Review of a minibinder against a Microbacteriaceae integrase

A proline at the end of a strand marks this site on the target, an integrase from Microbacteriaceae. Nearby are polar loops and helices bearing both hydrophobic and charged side chains.

Target sequence: MHDHDREALAMFIDYQRAQNLAATTIANRRSILTTFARTTGTLVDCDPFTLRRYIGRDARITAGTRRTERGALTAFYTFLHDEGLRADNPALKLPVIRVPKGKPRPFTAEQIDTLLASGAYTRTRAMILLGYYQGFRVSSIAAVHGHDIDLVSQRIRTVVKGRKEVWFPLHPMIAELAATMPNDGYWFPARGGRAGHILPSSVTNLITRAKKRAEIAERKLTPHSLRHAFATDLLEEGVDIRVVQELLAHEHLSTTQIYTQVSEQRKDAGIRTLAARDIPTSSGRGAASIAA

Starting binder, 92 residues: MEAQFIELAEMNAELRNKFDKTLALYKEGKKEEFKKSFEEFEKQAEEIKKFIKKIEKENPGKLSKEQNSYLNHVLAQIYMHVKFLKKKVESL

All structures and effects on binding described here are computed, not measured. The binder initially meets the target through helices 1 and 3, with helix 3 lying across that proline, P169. Each trial modifies the template, meaning the best design so far, and is compared with it.

Trial 1. Replacing A with L at position 76, in helix 3, is predicted to weaken binding. The alanine rests against target L247, and the variant cannot be placed reliably. Leucine may crowd a close approach between the chains.

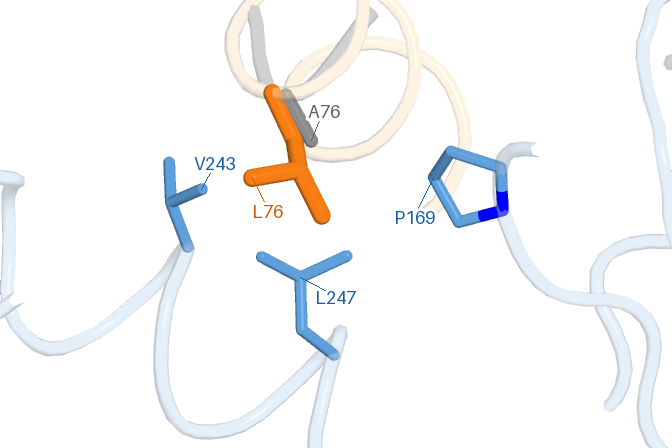
A to L at position 76, overlaid on the template's pose, with the old side chain gray, the new one orange and target P169, V243 and L247 blue. Only one of the repeated predictions is pictured each time, with dashes for its possible hydrogen bonds; the discussion ignores those that don't recur across predictions.

Trial 2. S to L at position 69 and N to D at position 72, both in helix 3, are together disfavored by the calculation. No dependable pose emerges. Leucine cannot keep the serine's hydrogen bond to target E246, and aspartate would put negative charge beside that same glutamate, so either could be responsible.

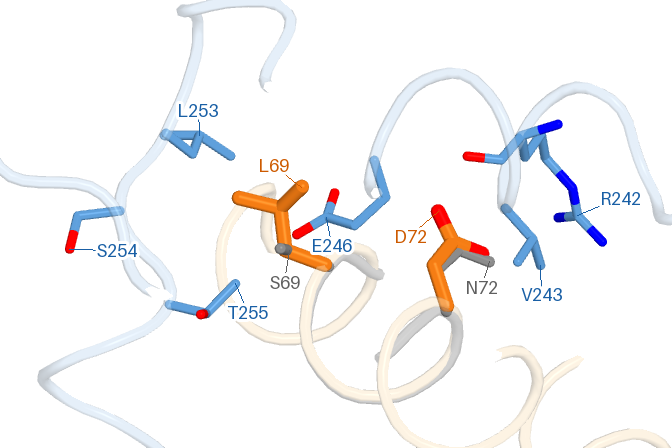
S to L at position 69 and N to D at position 72, overlaid on the template's pose near target R242, V243 and E246.

Trial 3. Y to H at position 79, in helix 3, is expected to give a weaker binder. The tyrosine covers target L234, E237 and V239. A smaller, more polar ring may cover them less well, though the variant's placement is too uncertain to tell.

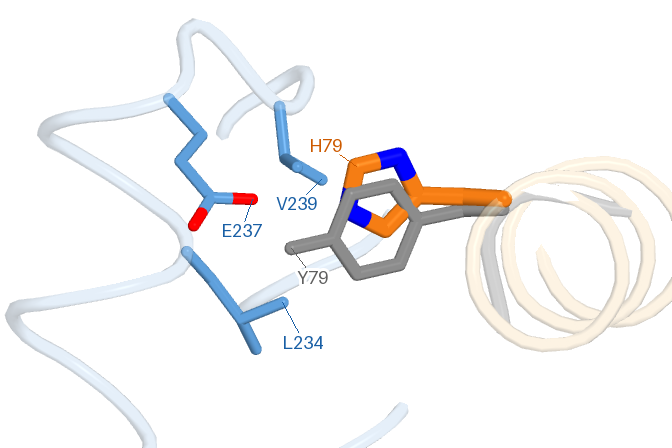
Y to H at position 79, overlaid on the template's pose beside target L234, E237 and V239.

Trial 4. With N to R at position 72 and M to F at position 80, in helix 3, the design is predicted to bind more weakly. In the template, N72 touches target V243 and E246, while M80 touches target H171 and L247. Both replacements add bulk, but there is no trustworthy pose to interpret, and their effects cannot be separated.

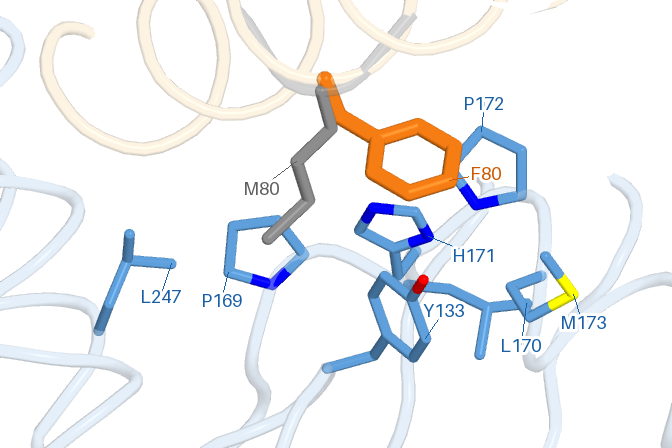
M to F at position 80, overlaid on the template's pose near target P169, H171 and L247.

Trial 5. A to K at position 13, in helix 1, is predicted to strengthen binding greatly. The alanine has no lasting target contact, whereas lysine reaches target E264, whose charge complements its own. The binder also shifts, bringing its F5 and A9 against target Y259 and its D20 into a hydrogen bond with target Q154. The gain may reflect this broader engagement of helix 1. K13 enters the template.

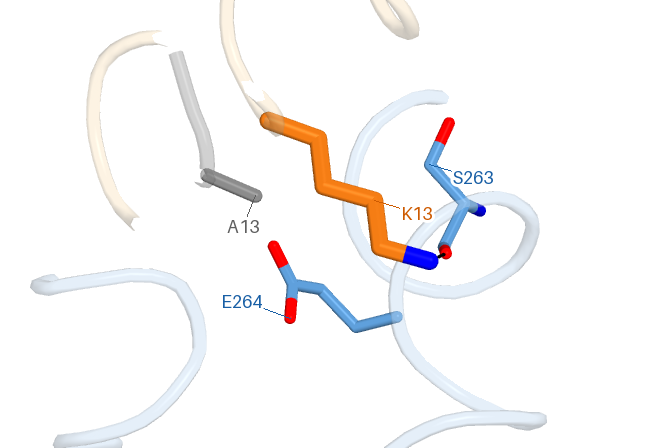
A to K at position 13, with target S263 and E264.

Trial 6. N to Y at position 72 is favored by the calculation. Tyrosine retains the contacts with target V243 and E246, and adds packing and a hydrogen bond with target R242. A broad ring with a polar tip seems to suit this mixed surface, even though a shift in pose separates binder A9 from target Y259 and binder K13 from target E264. Y72 is carried forward.

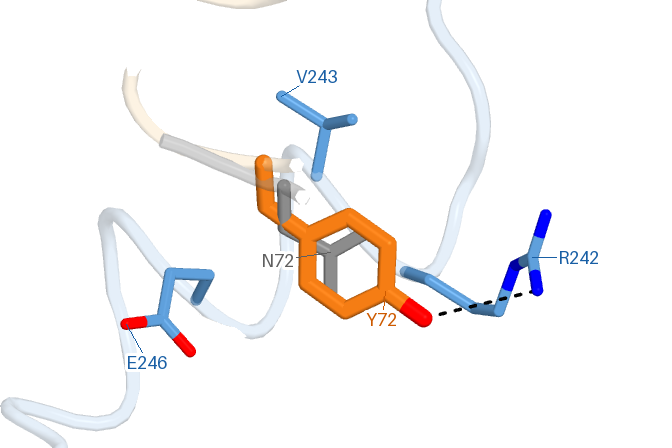
N to Y at position 72, with target R242, V243 and E246.

Trial 7. Y to G at position 72 is predicted to weaken binding. Glycine only grazes target R242 and E246, and the hydrogen bond disappears. The binder moves, gaining some contacts but losing others, including that of its L75 with target V243. Lost packing is a likely cause, and glycine also tends to destabilize helices.

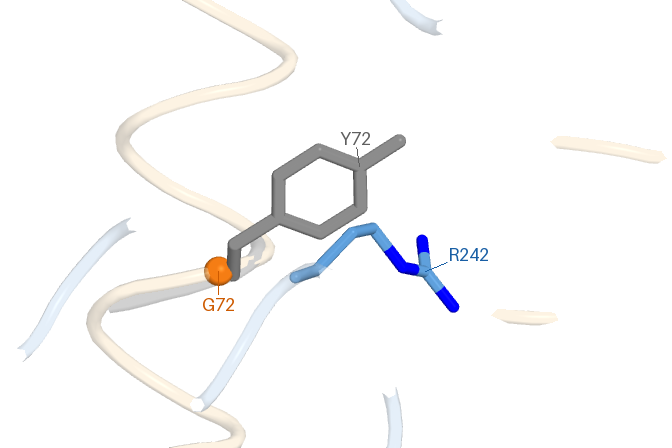
Y to G at position 72 beside target R242, with the old binder overlaid on the new pose.

Trial 8. M to F at position 80 yields a design expected to bind more tightly. In this template the methionine touches target P169 and H171. Phenylalanine keeps these and reaches target F230 and L247, apparently filling a hydrophobic hollow more fully. The outcome of trial 4 may therefore stem from R72 or from the earlier template. F80 is kept.

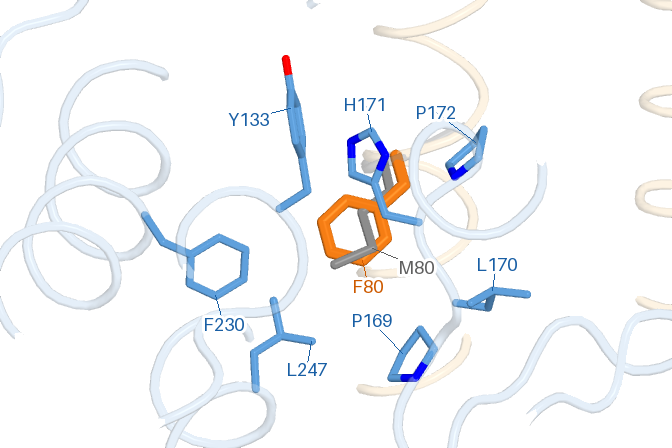
M to F at position 80, among target P169, H171, F230 and L247.

Trial 9. H to Y at position 73 with A to K at position 76, both in helix 3, is strongly disfavored by the calculation. Binder H73 lies against target R155, F168, P169 and T256, and binder A76 against target L247. The variant finds no convincing placement. Crowding by the larger ring and burial of the lysine's charge are both plausible causes.

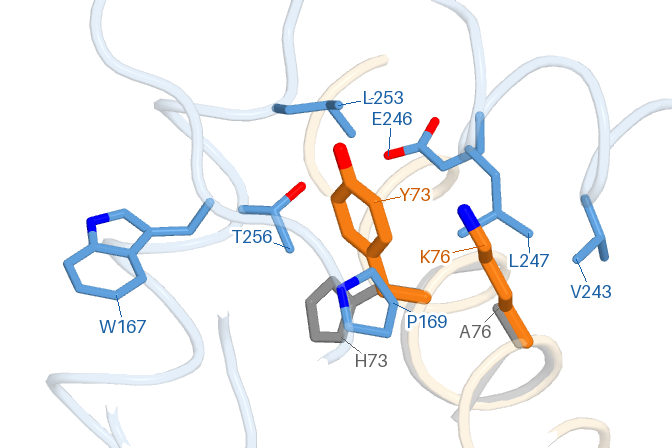
H to Y at position 73 and A to K at position 76, overlaid on the template's pose near target P169, L247 and T256.

Trial 10. A weaker binder is expected from H to V at position 73. Valine keeps target P169 but loses R155, F168 and T256. The short, branched side chain seems unable to span the gap between the target's strands and helix.

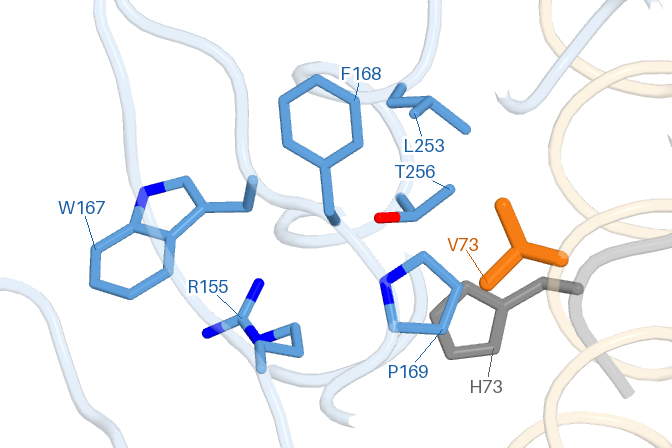
H to V at position 73, with target R155, F168, P169 and T256.

Trial 11. Y to V at position 72 and A to L at position 76 are jointly predicted to weaken binding. Packing spreads, with valine adding target L253 and leucine adding target P169, L234 and V243. However, the hydrogen bonds from binder Y72 to target R242 and from binder S69 to target E246 are lost. Extra hydrophobic contact apparently does not compensate, though neither replacement can be blamed alone.

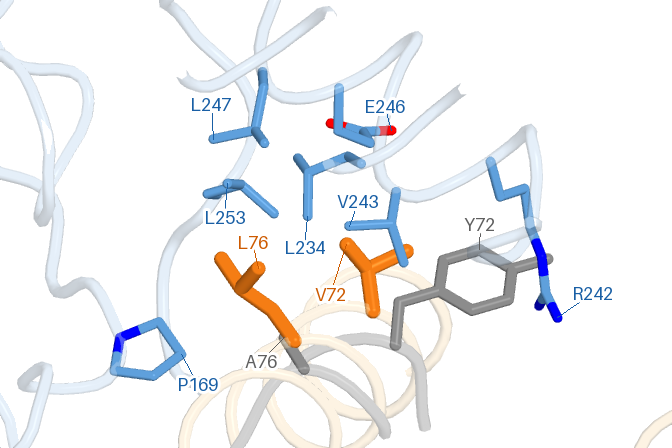
Y to V at position 72 and A to L at position 76, with target P169, R242, V243 and L247.

Trial 12. After Y to H at position 72, the design is predicted to bind far more weakly. Histidine stays against target V243 and E246 and hydrogen-bonds to the latter, but it loses target R242 and the pose changes. This again suggests that engaging the arginine matters, although the contacts do not fully explain so large a drop.

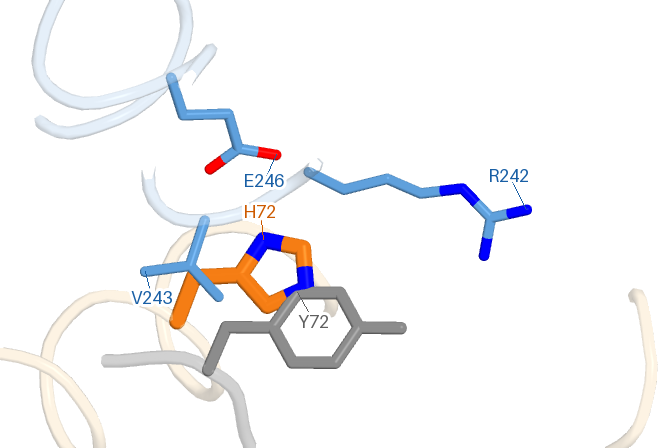
Y to H at position 72, with target R242, V243 and E246.

Trial 13. R to K at position 16, in helix 1, and E to M at position 66, in helix 3, are disfavored by the calculation. The arginine hydrogen-bonds to the backbone of target V152 and forms a salt bridge with target E264. In the shifted pose, lysine bonds to the backbone of target S153, loses the salt bridge and sits near the positive charge of target R155. Methionine gives up the glutamate's contact with target T255, so both replacements may contribute.

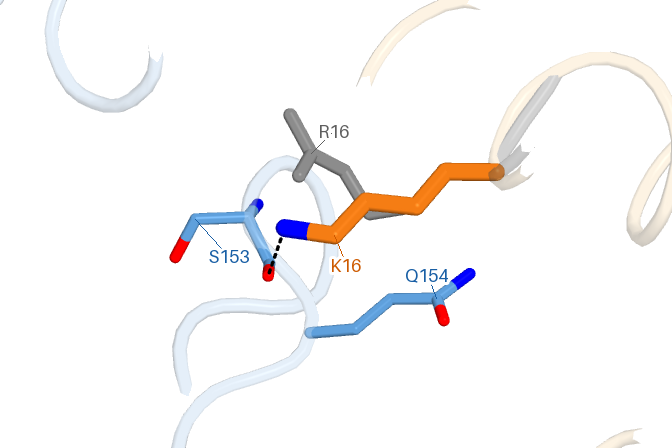
R to K at position 16 near target S153 and Q154, with the old binder overlaid on the new pose.

Trial 14. Y to H at position 79 and H to N at position 81, in helix 3, are together predicted to strengthen binding. H79 preserves the hydrogen bond to target E237, and N81 the one to target Q154, while their contacts with target L234 and P172, respectively, lapse. Binder F80 now reaches L234, and binder A76 meets target P169, so the smaller side chains may let the helix settle. H79 alone is disfavored in trial 3, and either N81 or the changed template could explain the difference. Both replacements are kept.

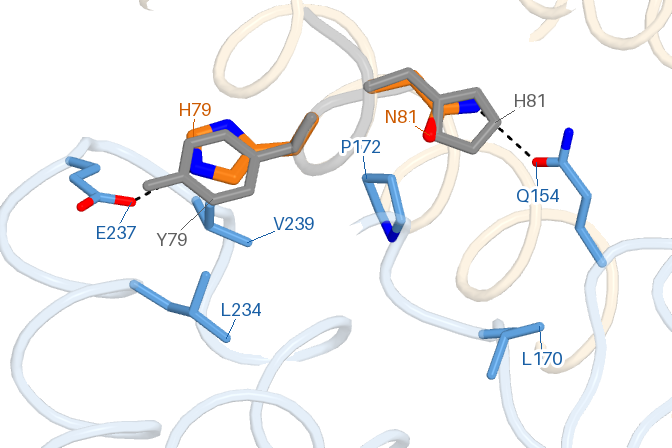
Y to H at position 79 and H to N at position 81, with target Q154, P172, L234 and E237.

Trial 15. M to F at position 1, in the binder's terminal loop, is expected to give a much weaker binder. Neither residue contacts the target steadily. The pose nevertheless moves, parting binder F5, R16 and Y70 from target Y259, E264 and T256, respectively. These losses may explain the outcome, but the contacts do not reveal why the binder moves.

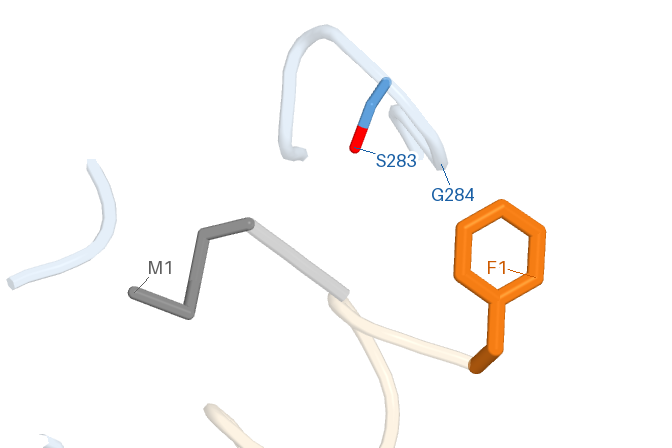
M to F at position 1, with target S283 and G284 and the old binder overlaid on the new pose.

The best design is that of trial 14, which carries K13, Y72, H79, F80 and N81 and is predicted to bind far more tightly than the start.

Final sequence: MEAQFIELAEMNKELRNKFDKTLALYKEGKKEEFKKSFEEFEKQAEEIKKFIKKIEKENPGKLSKEQNSYLYHVLAQIHFNVKFLKKKVESL

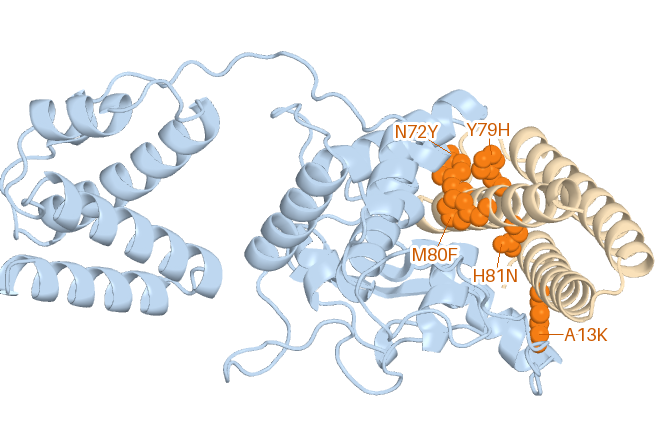
The final complex, with the target pale blue, the binder pale orange and side chains that differ from the start as orange spheres.

The predictions favor a binder with a hydrophobic center on helix 3: phenylalanine at position 80 against target P169, H171, F230 and L234, and a small alanine at 76 against target L247. Around it they favor hydrogen-bonding side chains, with tyrosine at 72 for target R242 and histidine at 73 for target E246 and T256. H79 and N81, favored as a pair, serve target E237 and Q154. On helix 1, long positive side chains at 13 and 16 suit target E264, with arginine at 16 also reaching the backbone of target V152.

The calculations argue against glycine or histidine at 72, valine at 73 and phenylalanine at 1. Every design with a larger residue at 76 is also disfavored, including one that gains packing while giving up hydrogen bonds.